The target is a Roadblock/LAMTOR2 domain-containing protein from unclassified Streptomyces.

Target sequence: MNSQGTPPVKGAPLARNLSWVLEPLLELPHVEGGVVFSRDGLILGAAPGVATEDGEAVAAVTSSTLGSVRALVDRAAQGKDRTIDEVVVSTPQGLYYVAPAGEGAGLVLWAGREADLGRIAYEVQVQVGKLVAALSEAAKSRTAGA

Starting binder sequence: DDNPKAKVFIEIKDGKMYITLTFYDDDGKLVIYTLVADGDDFYLYSNVEDDDIDEDFDDFIDLYDVLISR

A model of the two together, with the target as the first chain:
């Protein structure tokens, strides 16, 4: 018995349902929330309990920050291309772990200051792999016809 | 032949933002840039001679405001 009773949201299952990417990450100690976002700064998924306006603000600013980090990296490496692996933001209130997901999306996870960054980094990269695969599958559906 | 990677660490403390960019150059040397945002002023430090980075950092100020105010 699967989720037959809940109508799919319009705009394809992918655009609404990427919050599943966050589910294993939310089980990690001290992780408090997260957002999956598009390069354009739109929410593609959010952890339960994230207010819509808060999730939208985080999505917008982290997508812009990845762009600024990309520009910084490109300038510092003098045009030599470097893959951005992660952006970690440490604040008095906690930690934010930001990871790009292919060219079109990203993931941000926030946690208390005592979180294990190494464990978070590993698990986020696992979920990024699944996110990239899901985004690739959605792109194929748009071109394959059905 | 390794996938060249860059890591960014941003620390916000004492009313300032410290942005550390770390990557390896083509010779395998560790390159470190540190940008310090103090209000609207940005300062650049590095362990290499060429530090002519001229980027708009307003997005980092917005990041600070959104994340620290939560």
């Amino acid at each position: 018995m699967n989720s037959q009773g809940t109508p799919p949201v319009k705009g394809a299952p992918l655009a609404r349902n990427l919050s599943w990417v966050l589910e294993p990450l939310l089980e990690l100690p001290h992780v408090e929330g997260g957002v999956v976002f598009s390069r354009d700064g739109l929410i593609l998924g959010a952890a339960p309990g994230v207010a819509t306006e808060d999730g939208e603000a985080v999505a917008a600013v982290t997508s812009s920050t990845l762009g600024s980090v990309r520009a910084l990296v490109d300038r510092a490496a003098q045009g030599k291309d470097r893959t951005i692996d992660e952006v970690v933001v440490s604040t008095p209130q906690g930690l934010y772990y930001v990871a790009p997901a292919g060219e079109g999306a990203g993931l941000v996870l926030w946690a208390g200051r005592e979180a294990d960054l190494g464990r978070i980094a590993y698990e986020v990269q696992v979920q990024v792999g699944k996110l990239v695969a899901a985004l690739s599958e959605a792109a194929k559906s748009r071109t394959a016809g059905a | 032949d390794d996938n060249p990677k860059a890591k960014v660490f941003i620390e916000i403390k004492d009313g300032k933002m410290y942005i550390t960019l770390t990557f390896y150059d083509d010779d395998g040397k560790l390159v470190i840039y540190t940008l310090v945002a103090d209000g609207d002023d940005f300062y650049l430090y590095s362990n290499v001679e060429d530090d002519d980075i001229d980027e708009d950092f307003d997005d980092f100020i917005d990041l600070y405001d959104v994340l620290i105010s939560r």

All structures and binding outcomes here are computational predictions, and none has been measured.

Candidate 1, F23->Y + I53->V, is predicted to be neutral. On the binder's second strand, Y23 adds a hydrogen bond to the backbone of target A76 but gives up the contact with A77. In the binder's helix, I53 lies against target L72, R75 and A76, while the shorter valine reaches only R75. Gains and losses may cancel, and the starting design remains the running best.

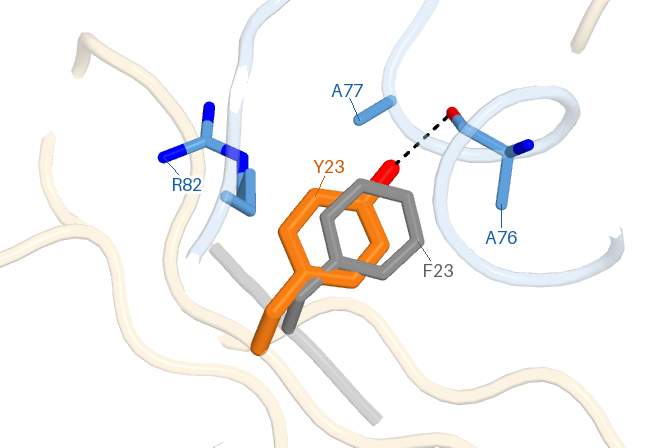
F23->Y beside target A76, A77 and R82, with the old side chain in gray, the new one in orange and target residues in blue. Here and below, any dashes link polar atoms that lie close in one sampled model; the discussion ignores those that don't recur across predictions.

Candidate 2 carries I53->Y + D56->I, and its predicted binding is much stronger. The binder shifts on the target. Y53 has no stable contact, while position 56, formerly an aspartate grazing target S68, now sets an isoleucine against R75 and A76. Binder D59 also gains contact with target L72 and a salt bridge to R75. A nonpolar side chain plausibly suits the alanine and the aliphatic stem of the arginine, though neither substitution is tested alone. This becomes the running best.

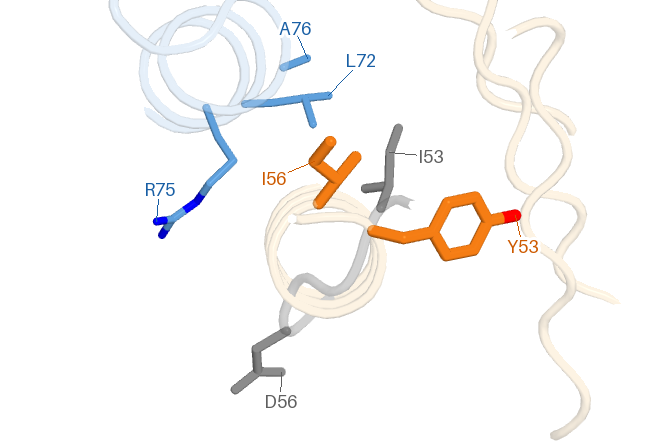
I53->Y + D56->I near target L72, R75 and A76, with the old binder laid onto the new pose.

In candidate 3, F9->L + I56->Y, predicted affinity is much lower. On the binder's first strand, F9 covers target V88 and S90, whereas leucine meets only V88. Y56 still rests on target R75 and A76. The ring may fit there less well than isoleucine, but the contacts alone do not explain so large a drop.

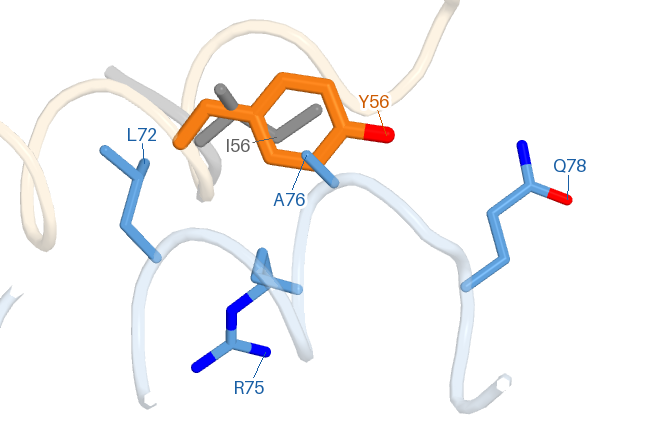
I56->Y with target L72, R75, A76 and Q78.

Candidate 4, I56->E + V66->N, is predicted to impair binding severely. E56 keeps target A76 but no longer lies along R75. Further down the binder's helix, N66 stays against target S64 and adds hydrogen bonds to S64 and T65. Elsewhere, binder E55 gains a salt bridge to target R75, and binder P4 loses its backbone hydrogen bond with target T83. The new polar bonds may not repay the cost of taking polar groups out of water.

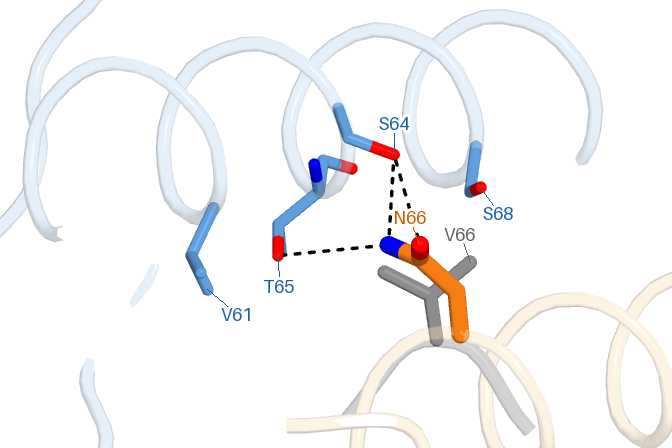
V66->N with target V61, S64, T65 and S68.

For candidate 5, K5->Y + F60->S, predicted binding is weaker. Y5, on the first strand, retains the lysine's contact with target D85 and extends to T83. In the helix, F60 rests against target L72, which serine hardly reaches. Uncovering that leucine probably costs more than the tyrosine adds.

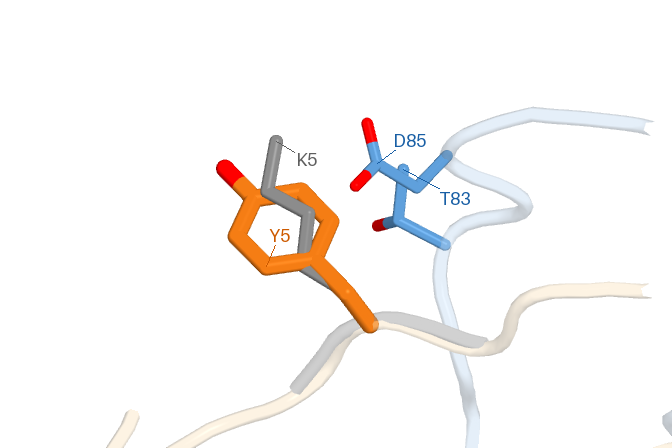
K5->Y beside target T83 and D85.

Candidate 6, V8->R + D50->H, is predicted to be strongly deleterious. The binder can no longer be placed reliably, so the new contacts are unknown. In the running best, V8 pairs its backbone with target E86 and V88 and points its side chain at V69 and V87, while loop residue D50 hydrogen-bonds to target Q78. A long, charged arginine between valines is a likely problem, although the histidine may contribute.

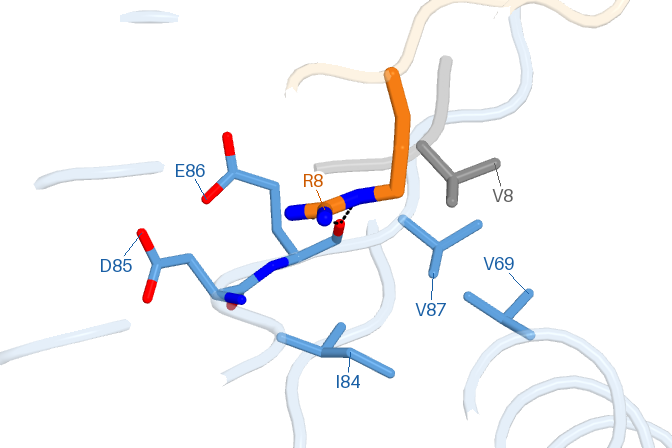
V8->R with target V69, I84, D85, E86 and V87.

Candidate 7, D50->N + R70->F, is predicted to improve binding. N50 exchanges the aspartate's hydrogen bond with target Q78 for one to the backbone of A76. At the binder's C-terminus, F70 meets target V61, as the arginine does, and a nonpolar ring may be the better partner for that valine. Either substitution could be responsible, and both enter the running best.

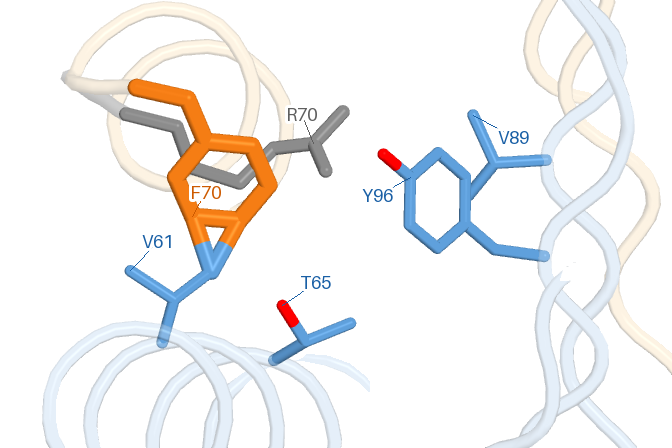
R70->F with target V61, T65, V89 and Y96.

With I12->S + Y33->V, candidate 8 has lower predicted affinity. S12 preserves the first strand's backbone pairing with target S90 but loses the isoleucine's contact with T91. On the third strand, valine fails to hold the tyrosine's contact with target A76. Both side chains shrink, and new contacts from binder L63 to target T65 and binder F70 to target Y96 apparently do not compensate.

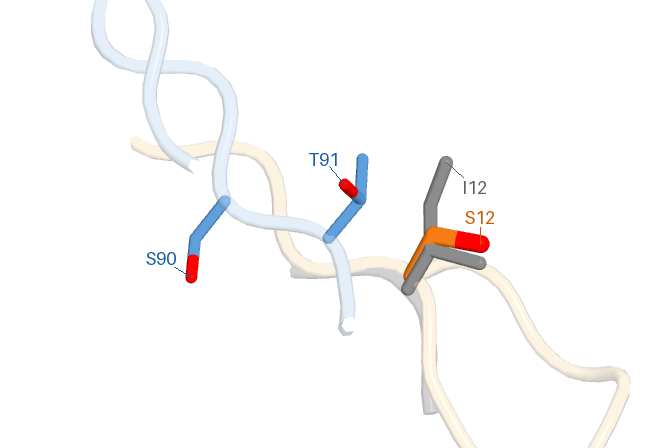
I12->S beside target S90 and T91.

Candidate 9 is A6->L + F60->L, and predicted binding is much weaker. A6 faces target V73 from a stretch of the first strand bonded to the backbone of target T83 and D85. Leucine keeps these contacts and adds I84, and L60 still meets target L72. However, binder K7, Y33 and I56 lose packing against target D85, A76 and R75, respectively. Extra bulk at position 6 may wedge the surfaces apart, and the smaller residue at 60 may also matter.

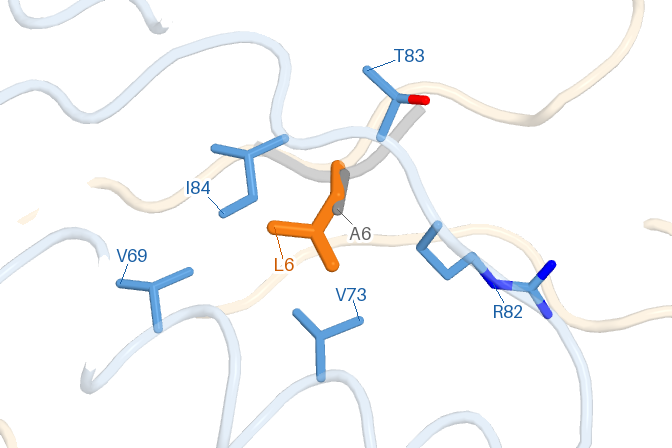
A6->L with target V69, V73, R82, T83 and I84.

Candidate 10, D26->W + D59->Y, leaves predicted affinity about the same. The salt bridges from loop residue D26 to target R82 and from helix residue D59 to target R75 disappear. W26 only brushes R82, but Y59 spreads over target A71, L72 and R75, and binder D52 and E55 now pair with R75. These replacements may offset the losses. The running best is unchanged.

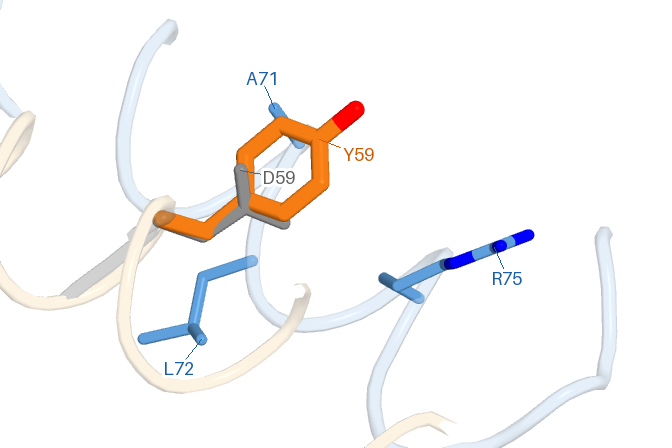
D59->Y beside target A71, L72 and R75.

Candidate 11, I10->W + F70->L, is predicted to be deleterious. Like isoleucine, W10 on the first strand bonds to the backbone of target V88 and S90 and sits against V89. L70 keeps the phenylalanine's contact with target V61. With the same partners at both positions, the contacts do not explain the decline.

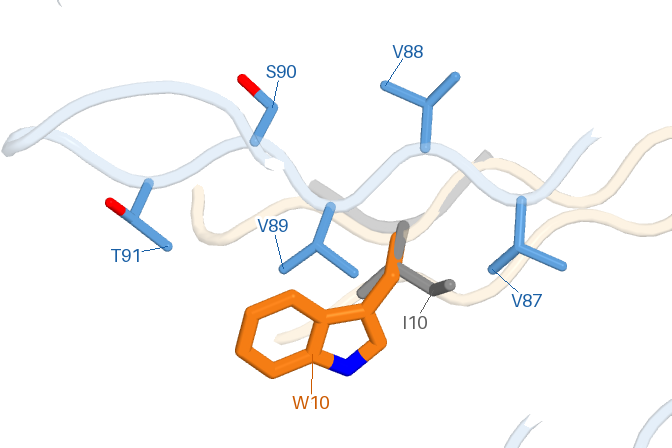
I10->W along target V87, V88, V89, S90 and T91.

In candidate 12, A6->Q + Y33->V, predicted binding is far weaker. Q6 keeps the alanine's backbone pairing and contact with target V73 and also reaches R82, while V33 again loses target A76. The drop exceeds that of candidate 8, which shares Y33->V. This suggests that a larger, polar side chain next to target V73 carries its own cost.

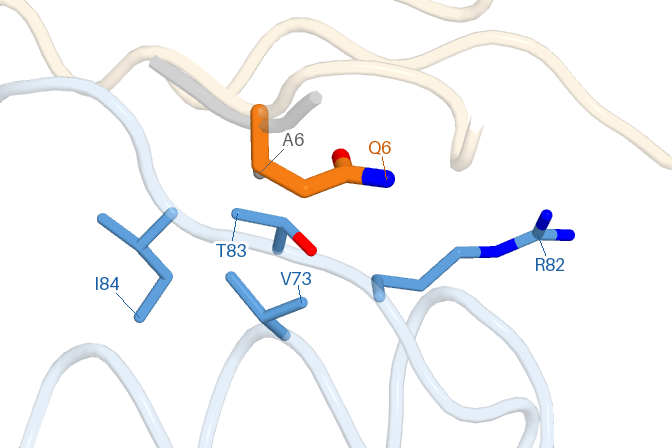
A6->Q with target V73, R82, T83 and I84.

Candidate 13 combines L21->W + I56->E, and predicted affinity is much lower. On the second strand, W21 extends the leucine's contact with target L72 to V73. E56 makes a backbone hydrogen bond to target R75 but loses the isoleucine's packing against R75 and A76. The salt bridge from binder D26 to target R82 also goes. As in candidate 4, glutamate seems a poor replacement for isoleucine despite the nearby arginine, though the bulky tryptophan may disturb the fit too.

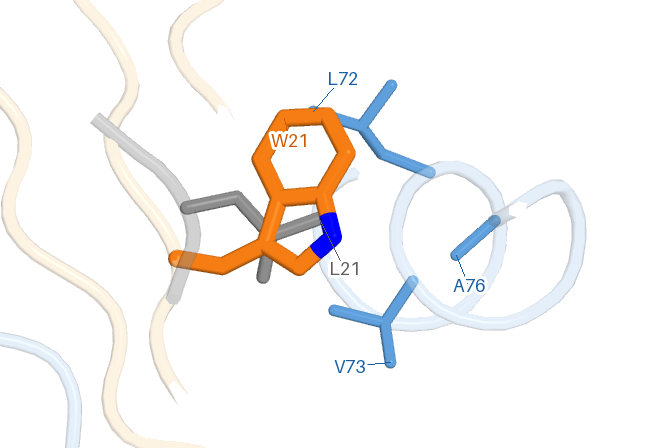
L21->W beside target L72, V73 and A76.

For candidate 14, P4->N + Y53->I, predicted binding is stronger. In the loop before the first strand, P4 leans on target R82, whereas N4 forms a backbone hydrogen bond with T83. Position 53 returns to its starting isoleucine, and neither residue there has a stable target contact in this pose. A more flexible backbone at 4 may help extend the strand pairing, or I53 may act within the binder. Both are carried into the running best.

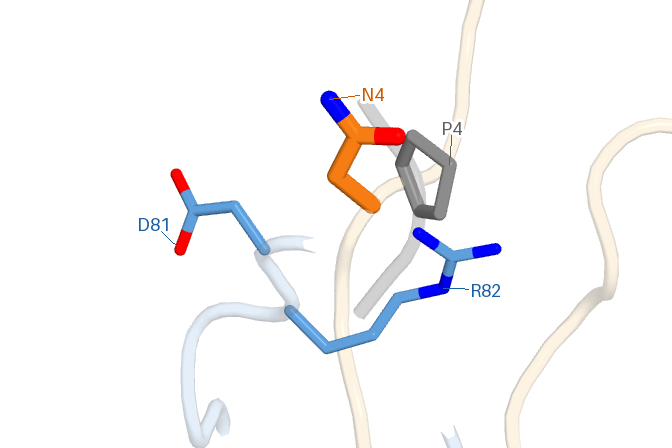
P4->N beside target D81 and R82.

Candidate 15, I56->F + V66->N, is predicted to impair binding greatly. F56 adds target L72 to the isoleucine's contacts with R75 and A76. N66 hydrogen-bonds to target S64 and S68, where valine lies against S64 and T65. Binder N50 loses its bond to target A76. Both candidates containing N66 fare badly, but both also replace I56, so the effects cannot be separated.

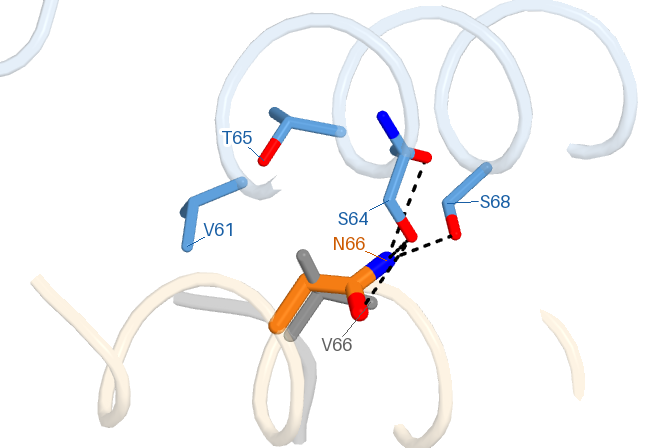
V66->N near target V61, S64, T65 and S68.

Candidate 16, I12->L + F23->N, has lower predicted affinity. L12 reproduces the isoleucine's contacts with target S90 and T91. N23 scarcely reaches target A76 and A77, which the phenylalanine covers, and binder K7 loses its salt bridge to target D85. Loss of the ring is the likelier cause, consistent with the tolerance of tyrosine in candidate 1.

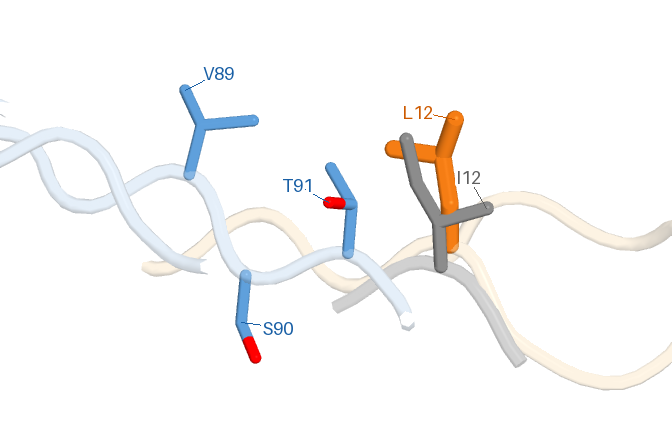
I12->L with target V89, S90 and T91.

Candidate 17, D25->K + D52->N, is predicted to be neutral. Position 25 on the second strand only skims target R82 with either charge, and loop residue 52 loses a marginal contact with target R75. Both seem too peripheral for their charge to matter much, and neither substitution is kept.

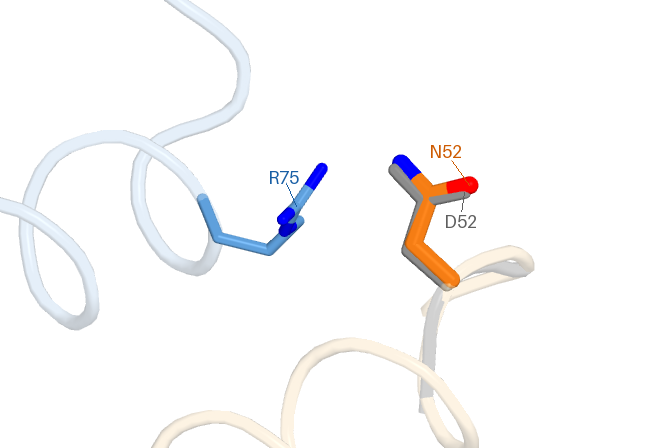
D52->N near target R75.

With A6->F + L63->S, candidate 18 shows much weaker predicted binding. F6 keeps the backbone pairing and reaches beyond target V73 to A76, A77 and R82, while binder F23 loses target A77 and binder N50 loses its bond to target A76. In the helix, L63 sits against target S68 and V69, but serine only grazes S68. Crowding at position 6 and a gap at 63 could both contribute.

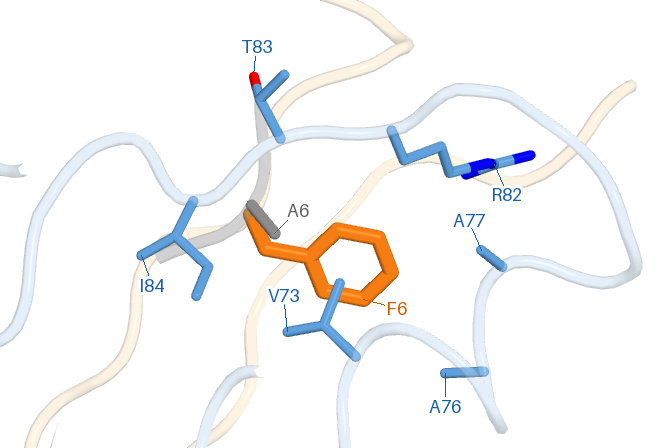
A6->F with target V73, A76, A77, R82, T83 and I84.

Candidate 19, F9->D + F70->M, leaves predicted binding essentially unchanged. D9 retains only a faint contact with target V88 where the ring covers V88 and S90, and M70 keeps target V61 but loses Y96. The first strand also loses some of its contact with target D85. The contacts do not explain why these losses cost so little, and the running best stands.

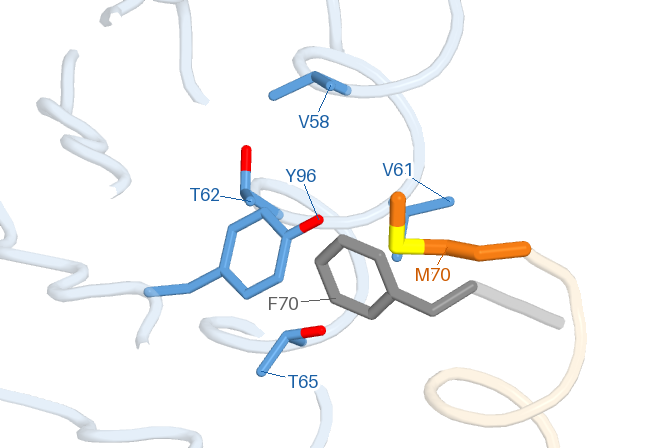
F70->M with target V58, V61, T62, T65 and Y96.

The overall best is candidate 14, which differs from the start by P4->N + D50->N + D56->I + R70->F. Its predicted binding is much stronger than that of the starting design, and its interface is modelled with confidence.

Final binder sequence: DDNNKAKVFIEIKDGKMYITLTFYDDDGKLVIYTLVADGDDFYLYSNVENDDIDEIFDDFIDLYDVLISF

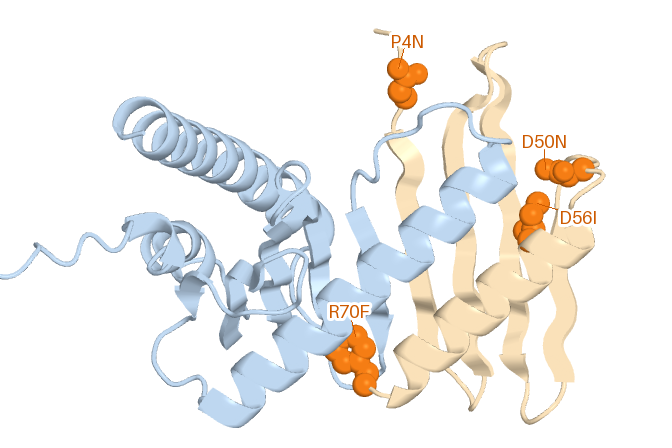
The final complex, with the target in pale blue, the binder in pale orange and the side chains that differ from the start as orange spheres.

The predictions favor a binder that pairs the backbone of residues 4 to 12 with the target from T83 to S90. Along this stretch they favor a small alanine at 6 facing target V73, valine at 8 against target V69 and V87, and branched aliphatic residues at 10 and 12 against target V89 and T91.

They also favor nonpolar cover for the target helix: L21 and F60 on target L72, aromatic rings at 23 and 33 on target A76, isoleucine at 56 on target R75 and A76, and L63, V66 and a hydrophobic residue 70 along target V61 to V69. Asparagines at binder positions 4 and 50 bond to the target backbone and each accompany a predicted gain, while the acidic residues at 25, 26, 52 and 59 appear replaceable in the pairs tried.

Because the substitutions all come in pairs, preferences at single positions remain inferences. On that basis, the predictions argue against larger residues at binder position 6, arginine at 8, acidic or aromatic residues at 56, and small polar residues at 12, 23, 60, 63 or 66, even where they bring extra contacts or hydrogen bonds.